Target, the DUF3006 domain-containing protein from Methanobacteriales: MLYDMRLPPGITHTTMAEIIDEYKVELIQTDDGPVLRGELEELERARERILESIRKRIEELENPGSMEK

Starting antibody Fv, numbered sequentially along each chain: VH: QVQLVQSGAEVKKPGASVKVSCKAFGYTFTKSGLHWVRQAPGQGLEWVGWINPKNGATNYAQKFQGRVTMTRDTSISTAYMELSRLRSDDTAVYYCARFYRGDPDGNIWGQGTMVTVSS VL: DIQMTQSPSSVSASVGDRVTIACRASESILDFLNWYQQRPGKAPQLLIYAASTLQSGVPSRFSGSGSGTDFTLTINSLQPEDFATYYCQQAIKRPWTFGGGTKLEIK

The predicted pose of the binder on its target:
Amino acid sequence: MLYDMRLPPGITHTTMAEIIDEYKVELIQTDDGPVLRGELEELERARERILESIRKRIEELENPGSMEK
Amino acid sequence: QVQLVQSGAEVKKPGASVKVSCKAFGYTFTKSGLHWVRQAPGQGLEWVGWINPKNGATNYAQKFQGRVTMTRDTSISTAYMELSRLRSDDTAVYYCARFYRGDPDGNIWGQGTMVTVSS
Amino acid sequence: DIQMTQSPSSVSASVGDRVTIACRASESILDFLNWYQQRPGKAPQLLIYAASTLQSGVPSRFSGSGSGTDFTLTINSLQPEDFATYYCQQAIKRPWTFGGGTKLEIK
Repeated sequence: MLYDMRLPPGITHTTMAEIIDEYKVELIQTDDGPVLRGELEELERARERILESIRKRIEELENPGSMEK
Repeated sequence: QVQLVQSGAEVKKPGASVKVSCKAFGYTFTKSGLHWVRQAPGQGLEWVGWINPKNGATNYAQKFQGRVTMTRDTSISTAYMELSRLRSDDTAVYYCARFYRGDPDGNIWGQGTMVTVSS
Repeated sequence: DIQMTQSPSSVSASVGDRVTIACRASESILDFLNWYQQRPGKAPQLLIYAASTLQSGVPSRFSGSGSGTDFTLTINSLQPEDFATYYCQQAIKRPWTFGGGTKLEIK
């Protein structure tokens, strides 16, 4: 059964392209913005990957250079 | 260095099958999807399909559905594409490719495997 | 499936020229468009992703523009090493599809 998942704010194009490539999901444009469509298990995995990317980006904005070394 | 290394050229008769391997080096094999793209002599690029190396999920172009099987062995970081019931118009170079955008090692293609189908 | 139409199929130009290659998608692909360069006998190499973002190591004389359905690859000040075939490719949904290619020949 296919579900639609709304995208959180802050997702980058690079992350979205990786998600489409890594998971069996489809990007659908709706009147209320983009959603990912797929089976529930795939969407849950994609959501975790998206949240990890957003968390990592927030860390970079708050602590520039801390992740280089 | 990041690279994809494919098995060697194959010559087959119509009706046979071919299995091409693609071994990954220098990156975490399960990190991103792996694509198979072919190119007939003098022609453009044609997407064959894709596999998620982490869970084995696949997606094939409709023209290959029922004739292609994509698998992987994560213990040796190797993907496989098997194409059955070969026809002369399957003659092409077959590439495996990884697309990881924004990274200096981003888009990596294997060297290609020539598959020739002739009577 | 999303069809990608690329033009011209070939172009002949001189070193120093500006060359423009067009790519059109049969439906909106937003900015999920890649451009590849393929030299004879070699695998394709990514030039541009997200319609306009240069891949690391690609010379700045290459640029991409467009969104939605209409896209352009531009090579400013053509160099001898730019002799190759160029492909566009949509990356929004499977099956991934490529344009028919543009062969660039140096006069």

All structures and effects on binding described here were computational predictions, not measurements.

## Mutant 1

Heavy-chain p.Trp50Tyr (CDR-H2) was paired with light-chain p.Arg94Phe (CDR-L3). The tryptophan had lain against target Asp21 and Glu22 and hydrogen-bonded to the Asp21 backbone, while the arginine had bonded to the backbone of target Ile20, Asp21 and Tyr23. Due to these mutations, the predicted interaction was undermined. No reliable pose emerged. Lost backbone hydrogen bonds were a plausible cause, but neither mutation could be singled out.

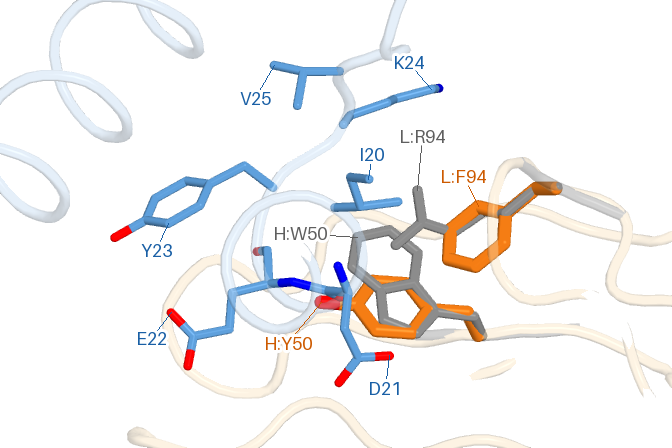
Heavy-chain p.Trp50Tyr and light-chain p.Arg94Phe overlaid on the working design's pose, with old side chains gray, new ones orange and target Ile20 through Val25 blue. In every panel, a dashed line is a polar contact in that particular model; a bond that most other predictions lack is treated as absent in the text.

## Mutant 2

Heavy-chain p.Asn55Ser shortened a CDR-H2 residue that had hydrogen-bonded to target Glu42. When assessed computationally, the mutant performed like the working design and was not kept. The serine lost that bond and only grazed target Arg45, suggesting that the bond contributed little.

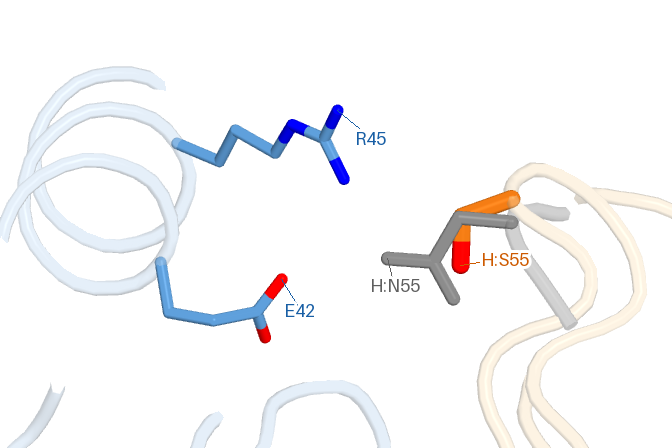
Heavy-chain p.Asn55Ser with target Glu42 and Arg45.

## Mutant 3

Light-chain p.Ala50Ser added a hydroxyl to a CDR-L2 residue that had rested against target His13. The mutant was predicted to lose affinity for the target. Its placement was uncertain, but a polar group may have been costly to bury against the histidine ring.

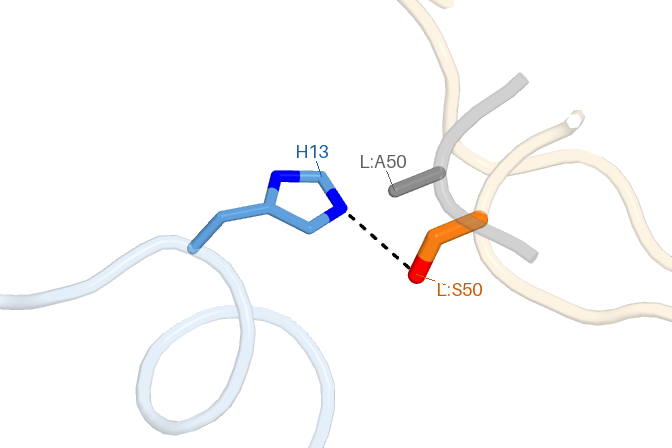
Light-chain p.Ala50Ser with target His13.

## Mutant 4

Light-chain p.Lys93Arg and p.Arg94Lys swapped two basic residues in CDR-L3. Lys93 had formed a salt bridge with target Glu26, and Arg94 had bonded to the target backbone at Ile20, Asp21 and Tyr23. Our calculations indicated that the swap was neutral toward complex formation, and it was not carried forward. The new arginine kept the salt bridge, while the new lysine kept the bonds to target Ile20 and Tyr23. Long, positively charged hydrogen-bond donors apparently served at both positions.

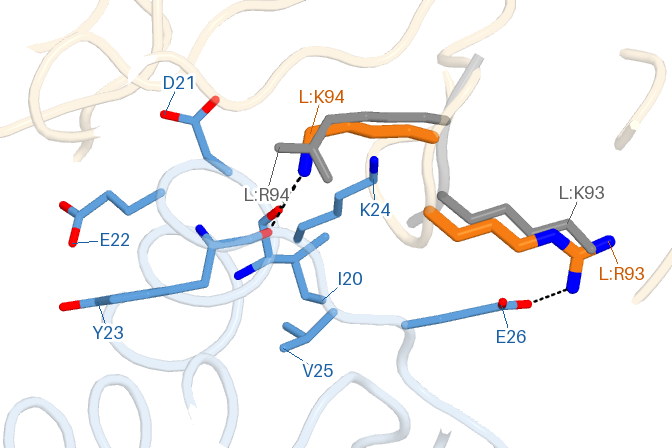
Light-chain p.Lys93Arg and p.Arg94Lys with target Ile20 through Glu26.

## Mutant 5

Heavy-chain p.Trp50Tyr was tried alone, replacing the indole that had covered target Asp21 and Glu22. Scoring this mutation suggested poorer predicted binding. The complex could not be modelled with confidence. Tyrosine probably could not reproduce both the indole's broad surface and its hydrogen bond to the target backbone.

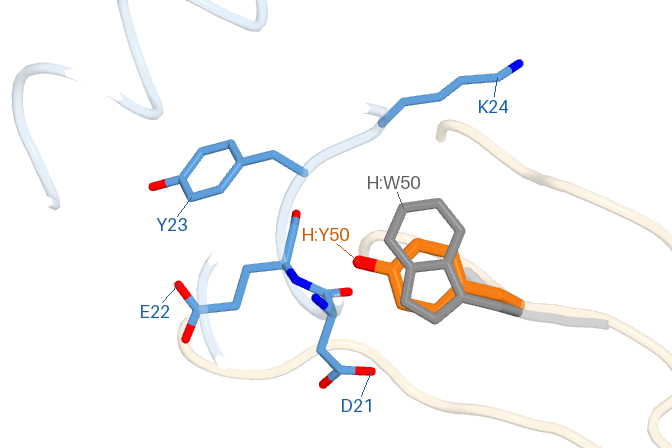
Heavy-chain p.Trp50Tyr overlaid on the working design's pose, with target Asp21 through Lys24.

## Mutant 6

Heavy-chain p.Arg101Tyr (CDR-H3) and light-chain p.Ile92Lys (CDR-L3) replaced residues that had leaned on target Ala17 and Leu27, respectively. As modelled, the pair likely left complex formation unaffected, and the working design stayed as it was. The tyrosine still met target Ala17, and the lysine hydrogen-bonded to the target Leu27 backbone. Both positions seemed tolerant, although opposing effects could have cancelled.

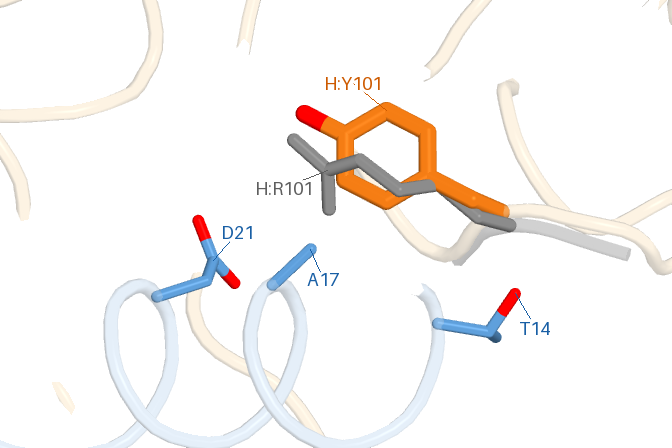
Heavy-chain p.Arg101Tyr with target Thr14, Ala17 and Asp21.

## Mutant 7

Light-chain p.Phe32Arg replaced a CDR-L1 ring that had nestled among target His13, Met16, Ala17, Ile20 and Leu27. Due to this mutation, the predicted interaction was severely undermined. No dependable pose was found. This largely nonpolar patch between a target helix and strand probably suited a flat hydrophobic ring much better than a charged group that needed water.

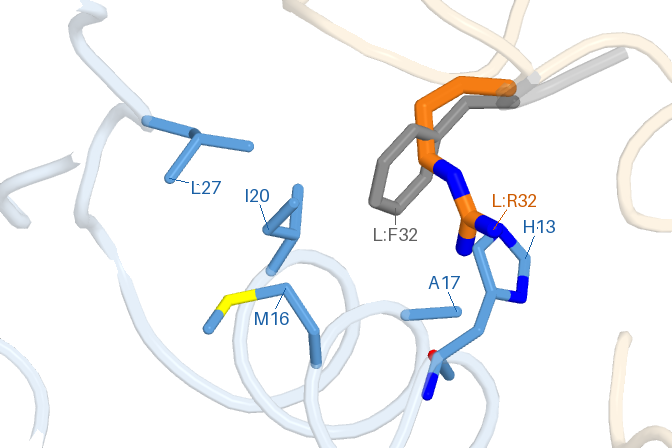
Light-chain p.Phe32Arg overlaid on the working design's pose, with target His13, Met16, Ala17, Ile20 and Leu27.

## Mutant 8

Heavy-chain p.Trp50Phe put a ring with no hydrogen-bond donor where tryptophan had bonded to the target Asp21 backbone. On computational assessment, the binder underperformed the working design, and its contacts were unresolved. Since tyrosine had also fallen short, aromatic character alone seemed insufficient. The indole's size, its donor geometry or both probably mattered.

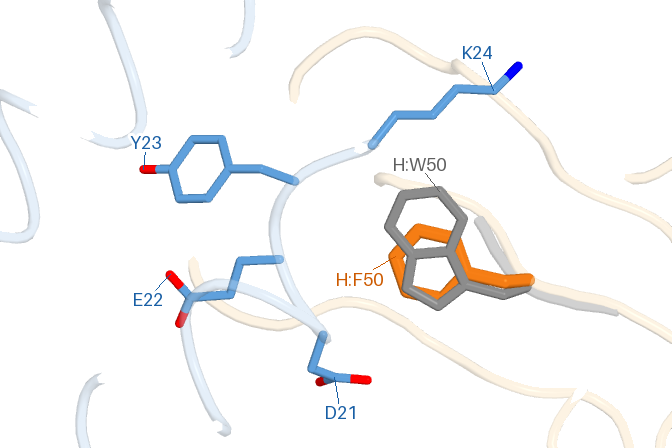
Heavy-chain p.Trp50Phe overlaid on the working design's pose, with target Asp21 through Lys24.

## Mutant 9

Light-chain p.Phe32Met was combined with light-chain p.Trp96Tyr (CDR-L3). The phenylalanine had filled the target's nonpolar patch, whereas the tryptophan had only brushed target Asp21. The mutant was expected to lose affinity and could not be placed reliably. Flexible methionine may have covered the patch less well than a ring, though the two effects were not separated.

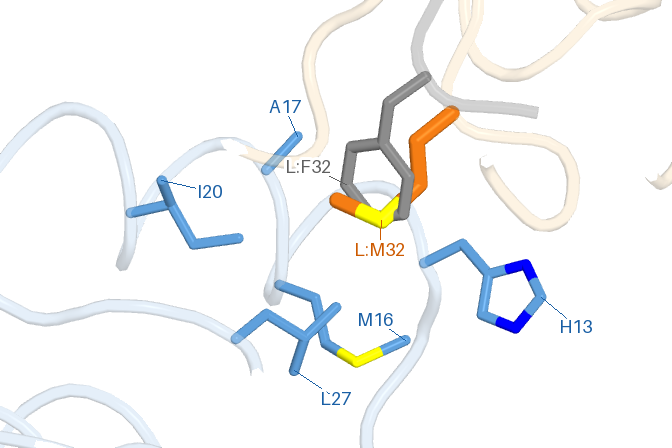
Light-chain p.Phe32Met with target His13, Met16, Ala17, Ile20 and Leu27.

## Mutant 10

Heavy-chain p.Gly33His introduced a side chain in CDR-H1, where glycine had lightly touched target Asp21. Our calculations indicated that the mutation strongly disfavored complex formation. There was no trustworthy pose to inspect, but the ring probably crowded a spot where the target helix came close to the antibody backbone.

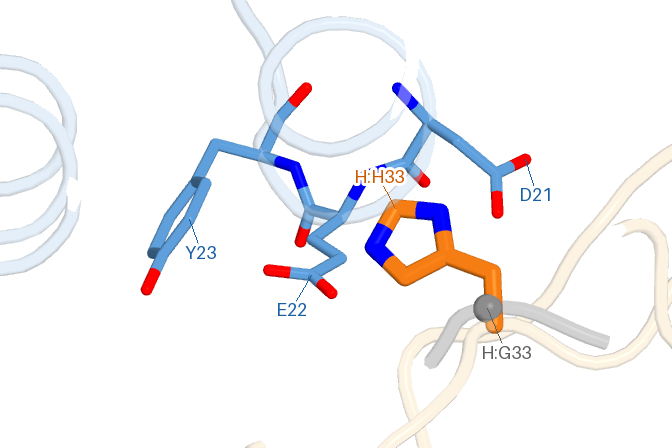
Heavy-chain p.Gly33His overlaid on the working design's pose, with target Asp21, Glu22 and Tyr23.

## Mutant 11

Light-chain p.Arg94Asn put a short, neutral amide in place of the arginine that had bonded to the backbone of target Ile20, Asp21 and Tyr23. Scoring the mutation suggested poorer binding in the model, with no well-defined pose. Asparagine could donate hydrogen bonds, but presumably lacked the reach or charge that arginine and lysine offered to carbonyls at the end of the target helix.

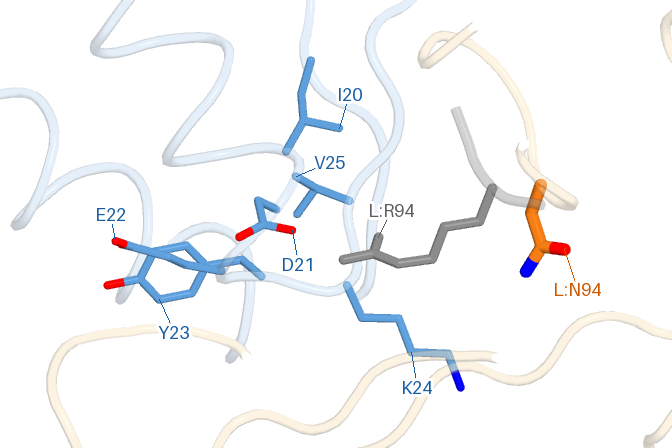
Light-chain p.Arg94Asn overlaid on the working design's pose, with target Ile20 through Val25.

## Mutant 12

Heavy-chain p.Lys54Arg (CDR-H2) and p.Gly102Arg (CDR-H3) changed two residues that had made no consistent contact with the target. As modelled, the pair likely favored complex formation, and this mutant became the working design.

Heavy-chain Arg54 formed a salt bridge with target Glu42 and lay against target Tyr23 and Arg45, despite the latter's like charge. Heavy-chain Arg102 paired with target Glu18, and heavy-chain Ala57 gained contact with target Lys24. A better charge match to the acidic surface was the probable reason, though neither mutation could be credited alone.

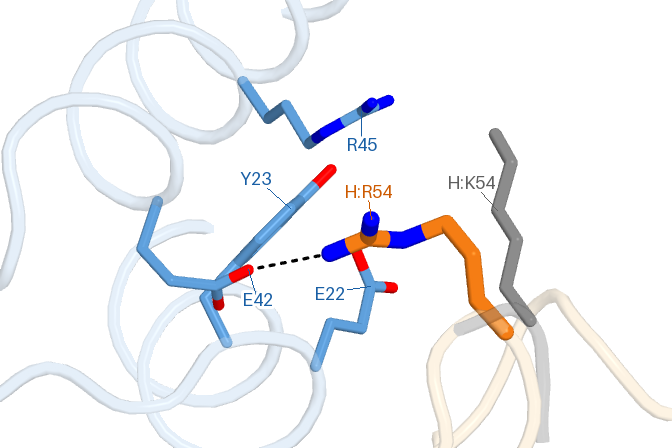
Heavy-chain p.Lys54Arg with target Glu22, Tyr23, Glu42 and Arg45.

## Mutant 13

Heavy-chain p.Lys31Ala (CDR-H1) came with heavy-chain p.Arg102His. The lysine had skimmed target Glu22, and the arginine had made the salt bridge to target Glu18. Due to these mutations, the computed interaction was undermined. The alanine kept the faint contact, but the histidine did not steadily engage the target, and heavy-chain Ala57 lost its contact with target Lys24. The missing salt bridge was a likely cause, histidine being shorter and mostly uncharged, although removing the lysine's charge may have contributed.

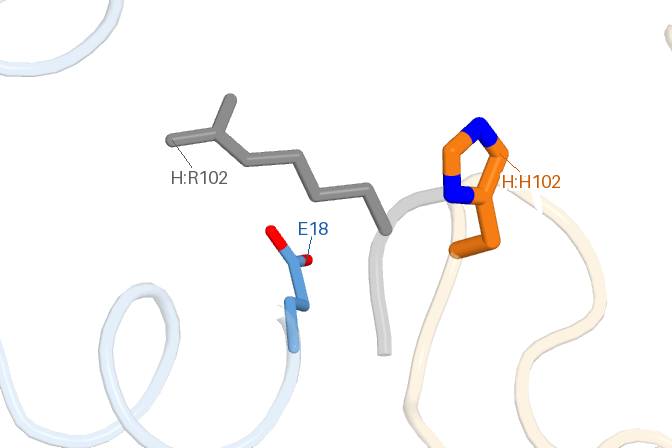
Heavy-chain p.Arg102His with target Glu18.

## Mutant 14

Heavy-chain p.Asn52Lys (CDR-H2) was paired with light-chain p.Arg94Met. In the working design, the asparagine had hydrogen-bonded to the backbone of target Glu22, and the arginine to that of target Ile20 and Tyr23. When assessed, the binder was predicted to underperform the working design by a wide margin. Its position on the target was unclear. Methionine could not supply the arginine's bonds, and lysine may have been too long for its site, so either or both could have been responsible.

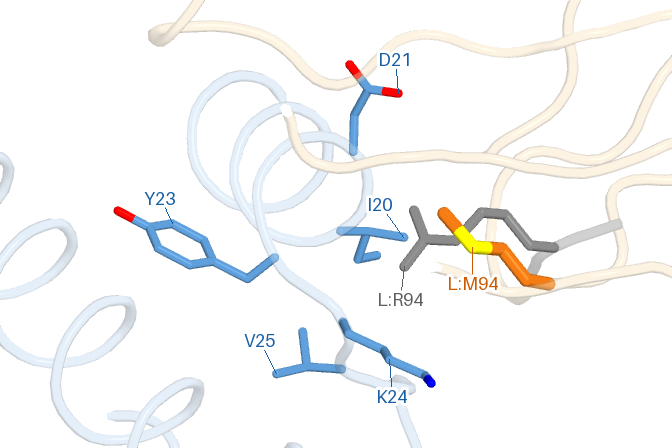
Light-chain p.Arg94Met with target Ile20, Asp21, Tyr23, Lys24 and Val25.

## Mutant 15

Heavy-chain p.Asn52Ser placed a smaller polar residue where asparagine had bonded to the target Glu22 backbone. The mutant was predicted to gain affinity and became the working design. The serine made only glancing contact with target Glu22, but heavy-chain Arg102 now formed a salt bridge with that glutamate and rested against target Arg49. The smaller side chain may have allowed a rearrangement worth more than the lost hydrogen bond.

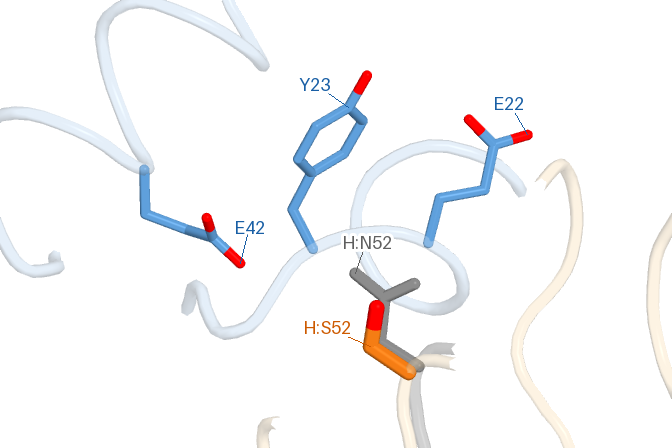
Heavy-chain p.Asn52Ser with target Glu22, Tyr23 and Glu42.

## Mutant 16

Heavy-chain p.Arg101Gly removed a CDR-H3 side chain that by then only grazed target Glu18. Our calculations indicated that the mutation favored complex formation, and it was carried forward. The glycine remained marginally in touch with target Glu18, while light-chain Trp96 settled against target Asp21. The local contacts did not explain the gain, but less bulk or greater loop flexibility may have let nearby residues fit more closely.

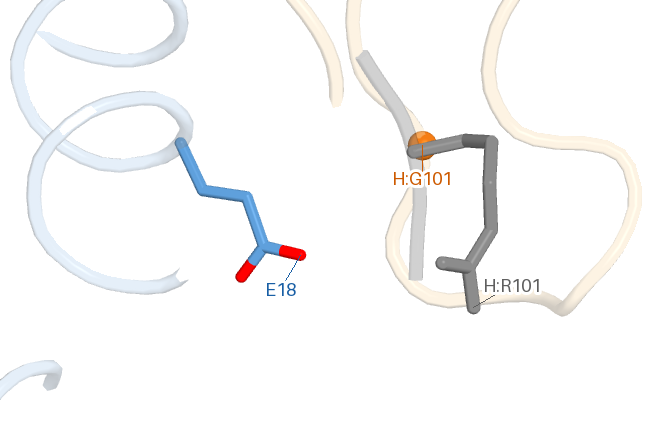
Heavy-chain p.Arg101Gly with target Glu18.

## Mutant 17

Heavy-chain p.Arg102Met removed the charge from a residue that had paired with target Glu22 and lain against the like-charged target Arg49. Scoring the mutation suggested poorer predicted binding, so arginine was retained. Methionine kept the contact with target Arg49 but lost the salt bridge. The attraction to the glutamate therefore seemed to outweigh any repulsion between the arginines.

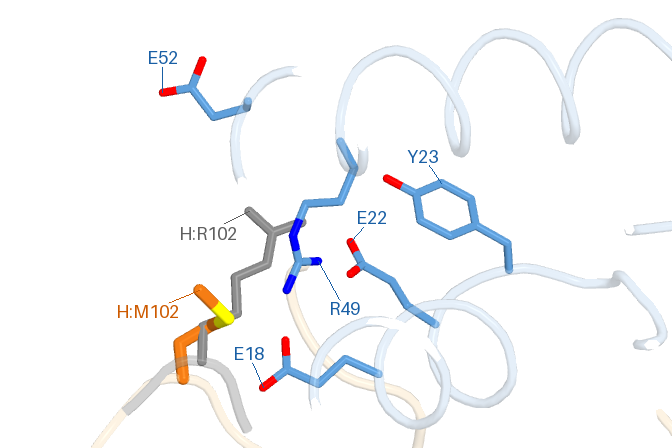
Heavy-chain p.Arg102Met with target Glu18, Glu22, Tyr23, Arg49 and Glu52.

## Resulting design

Mutant 16 ranked best overall, carrying heavy-chain p.Asn52Ser, p.Lys54Arg, p.Arg101Gly and p.Gly102Arg with an unchanged light chain. Its predicted binding was far better than that of the starting design, and its interface was modelled with moderate confidence.

Final sequence: VH: QVQLVQSGAEVKKPGASVKVSCKAFGYTFTKSGLHWVRQAPGQGLEWVGWISPRNGATNYAQKFQGRVTMTRDTSISTAYMELSRLRSDDTAVYYCARFYGRDPDGNIWGQGTMVTVSS VL: DIQMTQSPSSVSASVGDRVTIACRASESILDFLNWYQQRPGKAPQLLIYAASTLQSGVPSRFSGSGSGTDFTLTINSLQPEDFATYYCQQAIKRPWTFGGGTKLEIK

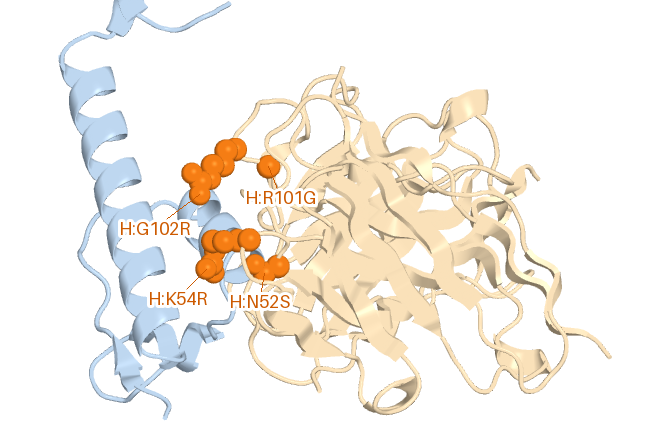
The whole final complex, with the target pale blue, the binder pale orange and side chains that differ from the start as orange spheres.

## What the predictions favored

The modelled interface centered on the target helix ending near Asp21 and Glu22, and on the loop that followed. Here the predictions favored tryptophan at heavy-chain position 50 and glycine at heavy-chain position 33, whose backbone joined heavy-chain His35 in hydrogen-bonding to target Asp21. They also favored a long, positive donor at light-chain position 94, facing the target backbone. On the adjoining nonpolar patch, they preferred light-chain Phe32, with the small light-chain Ala50 against target His13. Heavy-chain Thr58 and Tyr100 also made contacts but, like His35, were never varied.

Around this core, the predictions favored basic residues near target glutamates: heavy-chain Arg102 at Glu22, heavy-chain Arg54 at Glu42, and lysine or arginine at light-chain position 93 at Glu26. Only Arg102 was tested by a single mutation. Small residues were preferred at heavy-chain positions 52 (serine) and 101 (glycine), possibly because they let their neighbors fit better.

The predictions argued against bulk at heavy-chain position 33, smaller rings at heavy-chain position 50, a charge at light-chain position 32, a hydroxyl at light-chain position 50, and neutral replacements for light-chain Arg94 or heavy-chain Arg102.